Engineer: The target is 5-carboxymethyl-2-hydroxymuconate isomerase from Noviherbaspirillum, possibly just one domain of it: MPHIWVEHSSNLEGKLDLPLLLTGVHCAAVNTGMFAEGAIRTRLQSVDQYRIGDGHPDNAFVHVVIRIAAGRNLQTKTQIGEAMFAELCRLLERQYASMPLGLSLEVQELDAALNFKQNNLQSHIDRRNADAGRRAGQAA

The starting binder is a nanobody, numbered sequentially rather than by an antibody scheme: QVQLVESGGGLVRTGGSLRLSCAASGSISSLNVYKWYRQAPGLQREWIATILSSGATVYASSVEGRFTGSRENEETVYLYLNNLEPEDTAVYYCEVFDIRTLKKYWGQGTQVTVSS

Predicted complex (target, then binder):
Amino acid sequence: MPHIWVEHSSNLEGKLDLPLLLTGVHCAAVNTGMFAEGAIRTRLQSVDQYRIGDGHPDNAFVHVVIRIAAGRNLQTKTQIGEAMFAELCRLLERQYASMPLGLSLEVQELDAALNFKQNNLQSHIDRRNADAGRRAGQAA
Amino acid sequence: QVQLVESGGGLVRTGGSLRLSCAASGSISSLNVYKWYRQAPGLQREWIATILSSGATVYASSVEGRFTGSRENEETVYLYLNNLEPEDTAVYYCEVFDIRTLKKYWGQGTQVTVSS
Repeated sequence: MPHIWVEHSSNLEGKLDLPLLLTGVHCAAVNTGMFAEGAIRTRLQSVDQYRIGDGHPDNAFVHVVIRIAAGRNLQTKTQIGEAMFAELCRLLERQYASMPLGLSLEVQELDAALNFKQNNLQSHIDRRNADAGRRAGQAA
Repeated sequence: QVQLVESGGGLVRTGGSLRLSCAASGSISSLNVYKWYRQAPGLQREWIATILSSGATVYASSVEGRFTGSRENEETVYLYLNNLEPEDTAVYYCEVFDIRTLKKYWGQGTQVTVSS
């Protein structure tokens, strides 16, 4: 953990770079320094059936859920949420200035007794980074 | 192609302060992340601060409260070093990660030497 869900109205598919949104949200979580990189899994979902406010077809949304393990105090959780939400707003600032758009983020917690995992992603990441460092040093 | 140049290093006495600058030249995306690292002789490179695209900053515990990172714009960030001690002697590097191209760039480093 964490798990990150980026959900958006499908009318955004022609208006922004969705791979960039996904990458930007993922990078925000990595760069908080609060999580091991290999623990972070981010997905993006387009929603085809939605109603926003008065139903005008130009109305759009992006909502982010980050689910983290329980145990951090409120100040730490707020810092995570604020840093990630600031990045979301930065990623979408052009769209927000030019169209009706709702941006939101929430931090959810999962009880440690209900958190089941087997994850070797970080060990593979560490191995790849060590290999890259050796190649760069040998090129000298 | 992006080039990073750190500046502002030098010799300072214990308890002194310095401001380091990191300037990117070339084509860098407006969506980017700067990191500050340092490396003392014989030691591994240590991450010390991150400056996110929004300007939000995160610090390593070893420097929190003494060092402050800030973003001027997409091409320039600073690291303010306060209450310097001899243990802060190192070459200070900046790295920028371009979120659009997924490329990382490093500067050449700037030497900080803290004398007692």

Where does it sit?

Analyst: On a helical face of the target. The binder's CDR1 loop reaches target Leu20, Asn31, Arg90 and Leu91, CDR2 meets Asn31, Thr32, Ala86 and Glu87, and CDR3 lies against Leu20 and Cys27. Binder Glu74, in the framework, forms a salt bridge with target Arg90. All structures and binding effects here are predictions and may be mistaken.

Engineer: What does Lys35Ser do in the binder's CDR1?

Analyst: It is predicted to destabilize the complex severely. Lys35 hydrogen-bonds to target Asn31, and with serine the nanobody has no reliable placement. Serine is probably too short to reach that partner. The starting design remains the current lead.

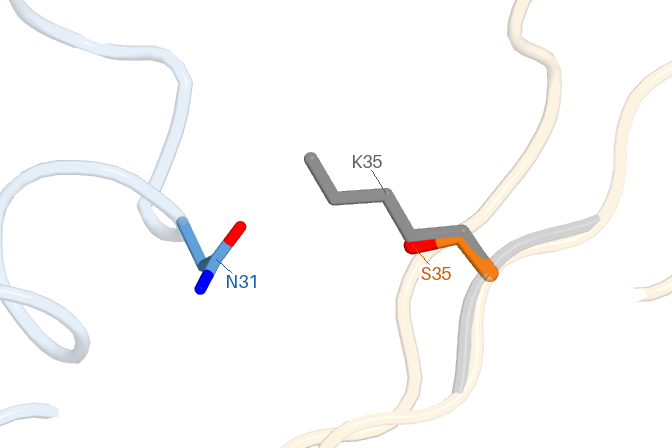
Lys35Ser near target Asn31, overlaid on the earlier design's pose, with the old side chain gray, the new one orange and target residues blue. Here and below, any dashes link polar atoms that lie close in one sampled model; the text follows the consensus of the predictions, so the two can differ.

Engineer: And Leu31Met, in the same loop?

Analyst: The modelled interaction gets weaker, so leucine stays. Both side chains rest against target Leu20, Arg90 and Leu91, so the contacts don't explain the drop. Leucine's particular shape may suit this largely greasy patch better.

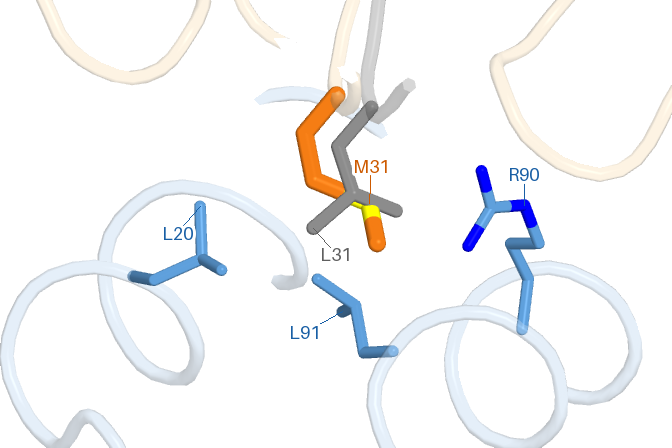
Leu31Met beside target Leu20, Arg90 and Leu91.

Engineer: How does Val58Ile in CDR2 fare?

Analyst: It scores above the starting design and becomes the current lead. Isoleucine lies against target Thr32 as valine does, and its extra carbon may fill that space more snugly. The gain comes even though binder Thr50 eases away from target Asn31.

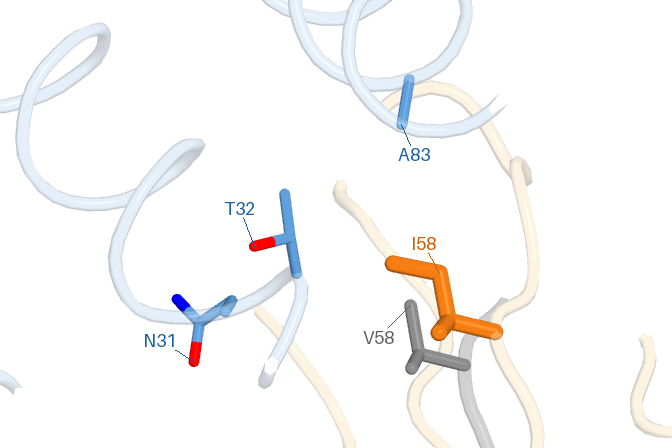
Val58Ile with target Asn31, Thr32 and Ala83.

Engineer: What about Arg100Trp in CDR3?

Analyst: That variant is inferior to the current lead by the score, and is dropped. Arginine leans on target Leu20, while tryptophan touches both Leu20 and Asp17. The wider contact doesn't pay, perhaps because a positive charge suits the neighborhood of an aspartate better than an aromatic ring does.

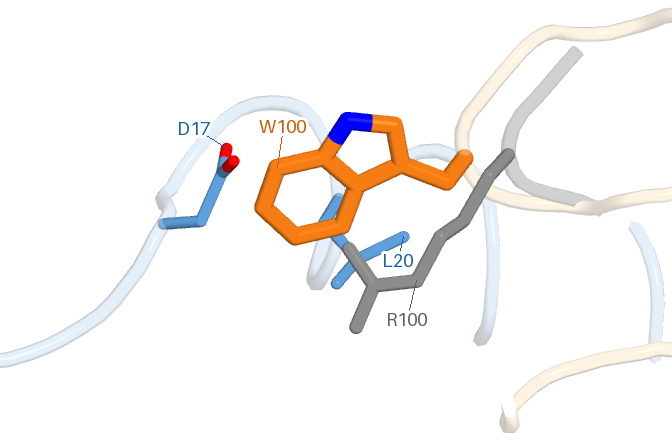
Arg100Trp beside target Asp17 and Leu20.

Engineer: Suppose Thr50Ser and Ser54Trp go into CDR2 together.

Analyst: The pair is predicted to be very harmful, and neither is kept. In the current lead, Thr50 only grazes target Asn31, whereas Ser54 sits against Ala86 and hydrogen-bonds to Glu87 through backbone and side chain. The variant has no dependable pose. Swapping that small hydroxyl for a bulky ring is a plausible cause, but the two replacements aren't separated here.

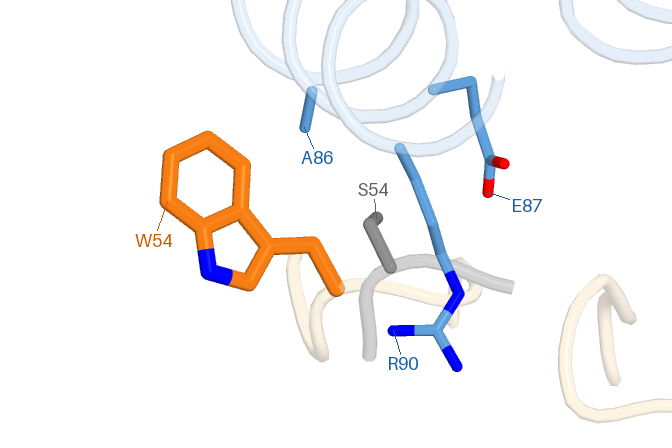
Ser54Trp with target Ala86, Glu87 and Arg90.

Engineer: What happens with Val33Tyr in CDR1?

Analyst: It is predicted to be harmless, scoring about level with the current lead, which keeps its valine. Valine just brushes target Asn31. Tyrosine lies against Cys27, Ala28 and Asn31 and hydrogen-bonds to the backbone of Gly24 and Ala28. Why this brings no gain is unclear, though the cost of accommodating the ring could offset the new contacts.

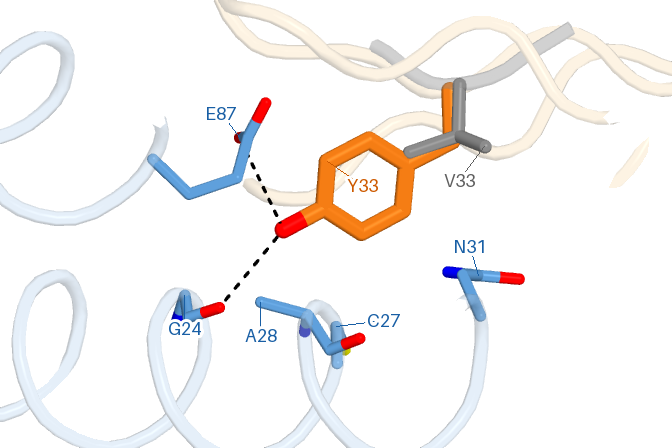
Val33Tyr among target Gly24, Cys27, Ala28, Asn31 and Glu87.

Engineer: And Lys35Leu combined with Leu52Tyr in CDR2?

Analyst: The modelled interaction gets much weaker, so both are discarded. In the current lead, Lys35 bonds to target Asn31 and Leu52 nestles against Asn31 and Glu87, but the variant finds no convincing position. Leucine at 35 cannot offer a side-chain hydrogen bond, which fits the earlier serine result. Tyrosine may also crowd position 52, although its share is unknown.

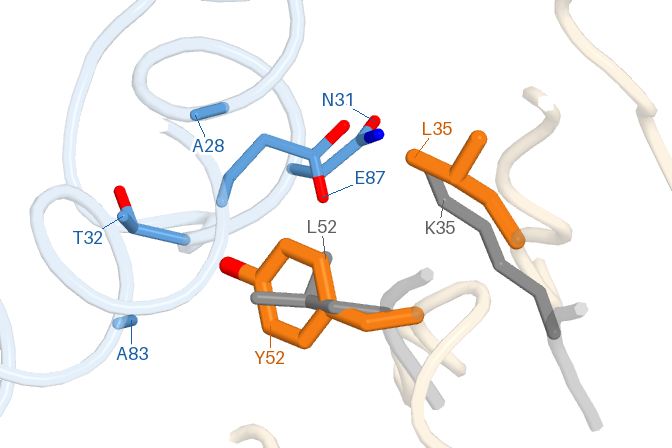
Leu52Tyr and Lys35Leu with target Ala28, Asn31, Thr32, Ala83 and Glu87.

Engineer: What does Ser54Asn do by itself?

Analyst: It scores far below the current lead, and serine stays. Ser54's fit against target Ala86 and its bonds to Glu87 give way to an uncertain pose. Asparagine can hydrogen-bond too, so polarity alone seems insufficient. Together with the tryptophan variant, this suggests a space sized for serine.

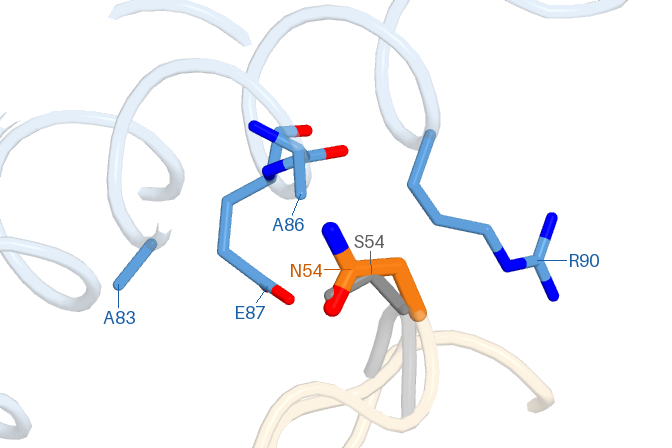
Ser54Asn overlaid on the earlier design's pose, near target Ala83, Ala86, Glu87 and Arg90.

Engineer: How about Leu31Trp together with Leu102Trp in CDR3?

Analyst: They are predicted to destabilize the complex and aren't carried forward. Trp31 keeps leucine's partners, target Leu20, Arg90 and Leu91. Leu102 only skims target Thr23, while Trp102 presses against Thr23 and Cys27, and binder Lys35 gains packing against Asn31. The added contacts don't account for the loss. A poorer fit at 31 would agree with the methionine result, but either replacement could be responsible.

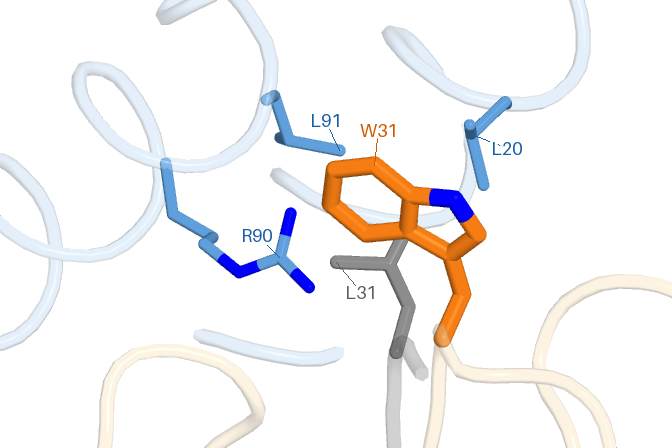
Leu31Trp beside target Leu20, Arg90 and Leu91.

Engineer: What comes of Ser53Pro in CDR2?

Analyst: By the score it is greatly inferior, and the current lead stands. The backbone of Ser53 hydrogen-bonds to target Glu87, and the proline variant has no trustworthy pose. Proline lacks a backbone amide hydrogen and restricts the loop's shape, either of which could disturb that bond.

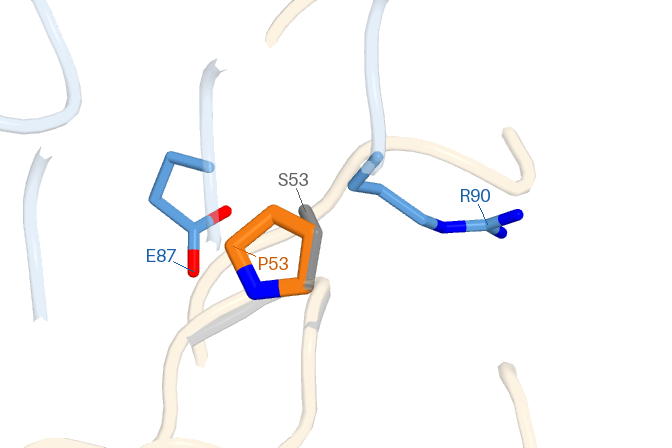
Ser53Pro near target Glu87 and Arg90.

Engineer: And Ser53Gln?

Analyst: This too is predicted to be very harmful, so Ser53 remains. Glutamine retains the amide hydrogen that could bond to target Glu87, yet the pose is again unresolved. An available backbone donor thus seems not to be enough, and the position may also need a small side chain.

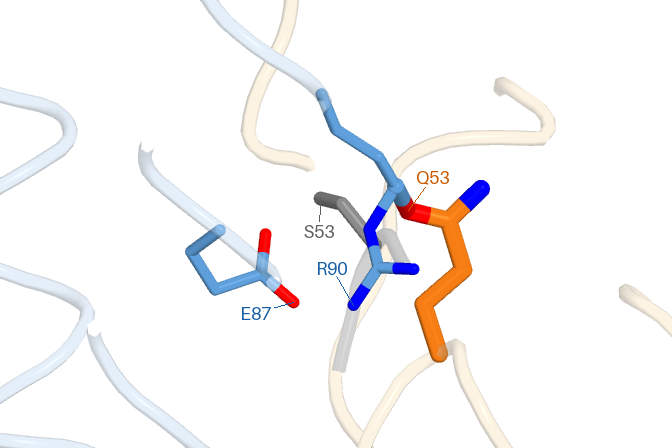
Ser53Gln near target Glu87 and Arg90.

Engineer: What about Ala56Leu, further along CDR2?

Analyst: The modelled interaction gets stronger, and this variant becomes the current lead, with Ile58 retained. Alanine makes no consistent contact, whereas leucine reaches target Ala83. Covering that small nonpolar side chain probably adds hydrophobic packing. In this design, binder Leu52 also touches Ala83, and Ser53 bonds to Glu87 through its side chain as well.

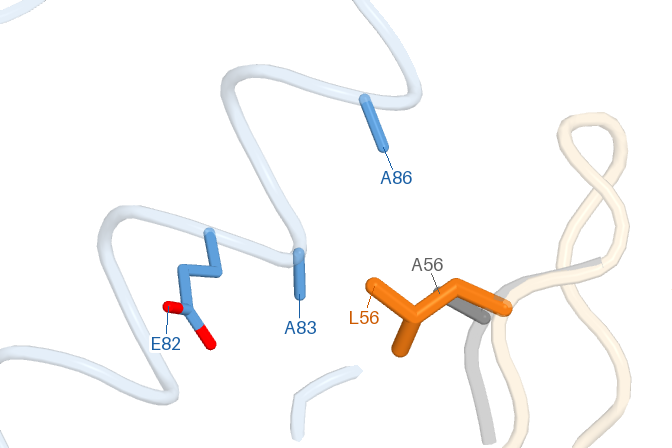
Ala56Leu with target Glu82, Ala83 and Ala86.

Engineer: How does Ser53Arg do on that background?

Analyst: It scores far below the current lead and is set aside. Serine's backbone and hydroxyl both engage target Glu87, while arginine leaves the binder without a credible placement. Opposite charges might seem a natural match, but all the replacements tried at 53 point to a need for serine's size and bonding geometry.

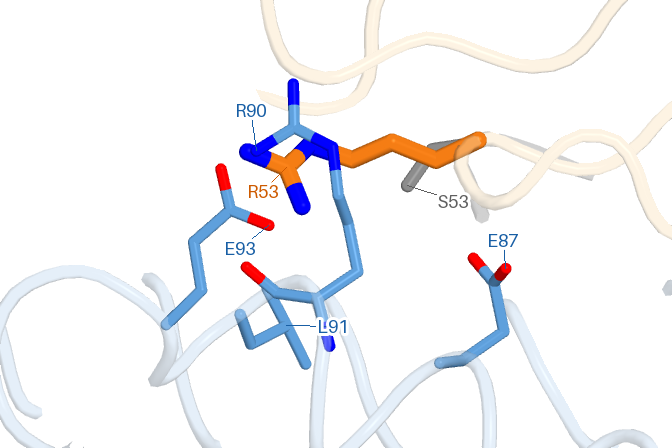
Ser53Arg overlaid on the earlier design's pose, near target Glu87, Arg90, Leu91 and Glu93.

Engineer: What if Leu52Asp is paired with Ile99Val in CDR3?

Analyst: Together they are predicted to destabilize the complex greatly, and neither is adopted. In the current lead, Leu52 lies against target Asn31, Ala83 and Glu87, and Ile99 against Thr23. The variant's position can't be pinned down. Aspartate would remove nonpolar packing and put a negative charge beside Glu87, while valine shortens the reach toward Thr23. Either or both could matter.

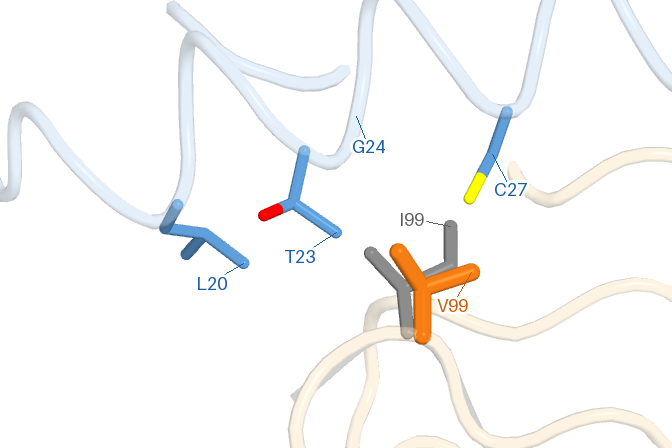
Ile99Val overlaid on the earlier design's pose, with target Leu20, Thr23, Gly24 and Cys27.

Engineer: And Leu31Ile with Arg100Glu?

Analyst: The modelled interaction gets far weaker, leaving the current lead unchanged. There, Leu31 meets target Leu20, Arg90 and Leu91, and Arg100 touches Leu20 and forms a salt bridge with Asp17. No clear pose emerges for the variant. Glutamate could be repelled by Asp17, and isoleucine branches closer to the backbone than leucine does, but their effects can't be told apart.

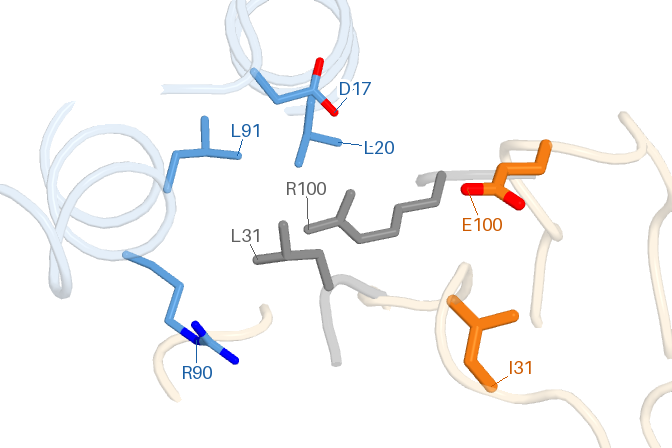
Leu31Ile and Arg100Glu overlaid on the earlier design's pose, with target Asp17, Leu20, Arg90 and Leu91.

Engineer: What do Ser30Asp and Tyr34Phe do together in CDR1?

Analyst: The pair is predicted to be helpful and gives the new current lead. Asp30 keeps serine's backbone hydrogen bond to target Arg90, and neither residue at 34 makes lasting contact with the target. Meanwhile, binder Ile99 loses its contact with Thr23, and Arg100 its salt bridge with Asp17, so the contacts don't explain the gain. Aspartate may complement Arg90's charge, or phenylalanine may settle the nanobody's own structure, but neither can be credited alone.

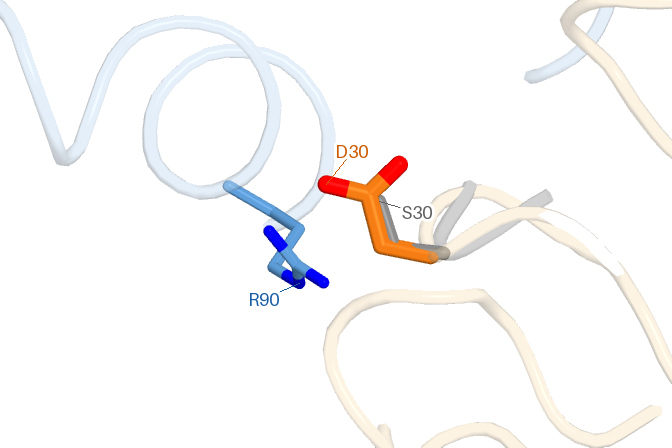
Ser30Asp beside target Arg90.

Engineer: Which design comes out best overall?

Analyst: The one carrying Ser30Asp, Tyr34Phe, Ala56Leu and Val58Ile. It scores far above the starting design, with a confidently predicted interface.

Its sequence is: QVQLVESGGGLVRTGGSLRLSCAASGSISDLNVFKWYRQAPGLQREWIATILSSGLTIYASSVEGRFTGSRENEETVYLYLNNLEPEDTAVYYCEVFDIRTLKKYWGQGTQVTVSS

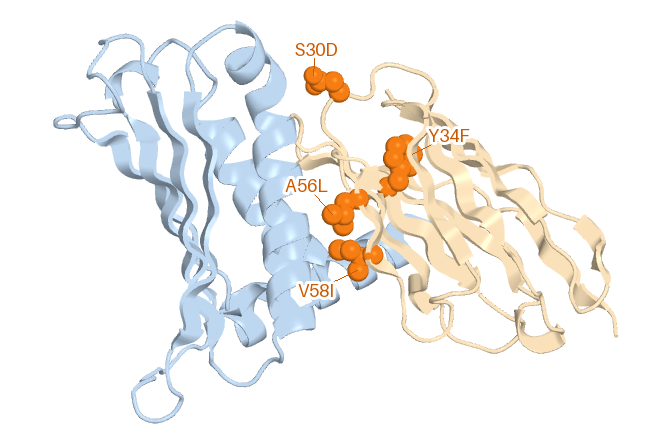
The whole final complex, with the target pale blue, the binder pale orange and side chains that differ from the start as orange spheres.

Engineer: So what does this target want from a binder?

Analyst: The predictions favor keeping small serines at binder positions 53 and 54 to hydrogen-bond with target Glu87, and a long donor, Lys35, to reach target Asn31. They favor leucine at 31 against target Leu20, Arg90 and Leu91. Leu52 and Arg100 also look worth keeping, though position 52 changes only in paired variants and Arg100's salt bridge is absent from the best design.

The clearest predicted gains come from somewhat larger aliphatic side chains in CDR2: Leu56 on target Ala83 and Ile58 on target Thr32. Binder Asp30 with Phe34 is favored as a pair. The Glu74 salt bridge to target Arg90 and the contact of Phe97 with target Cys27 persist, but are untested.

The predictions argue against enlarging the serines, putting proline at 53 or shortening Lys35. Variants placing an acidic binder residue near target Glu87 or Asp17 also fare poorly, though each carries a second replacement. Large aromatic side chains can add contacts here, yet no variant introducing tryptophan or tyrosine improves the modelled interaction.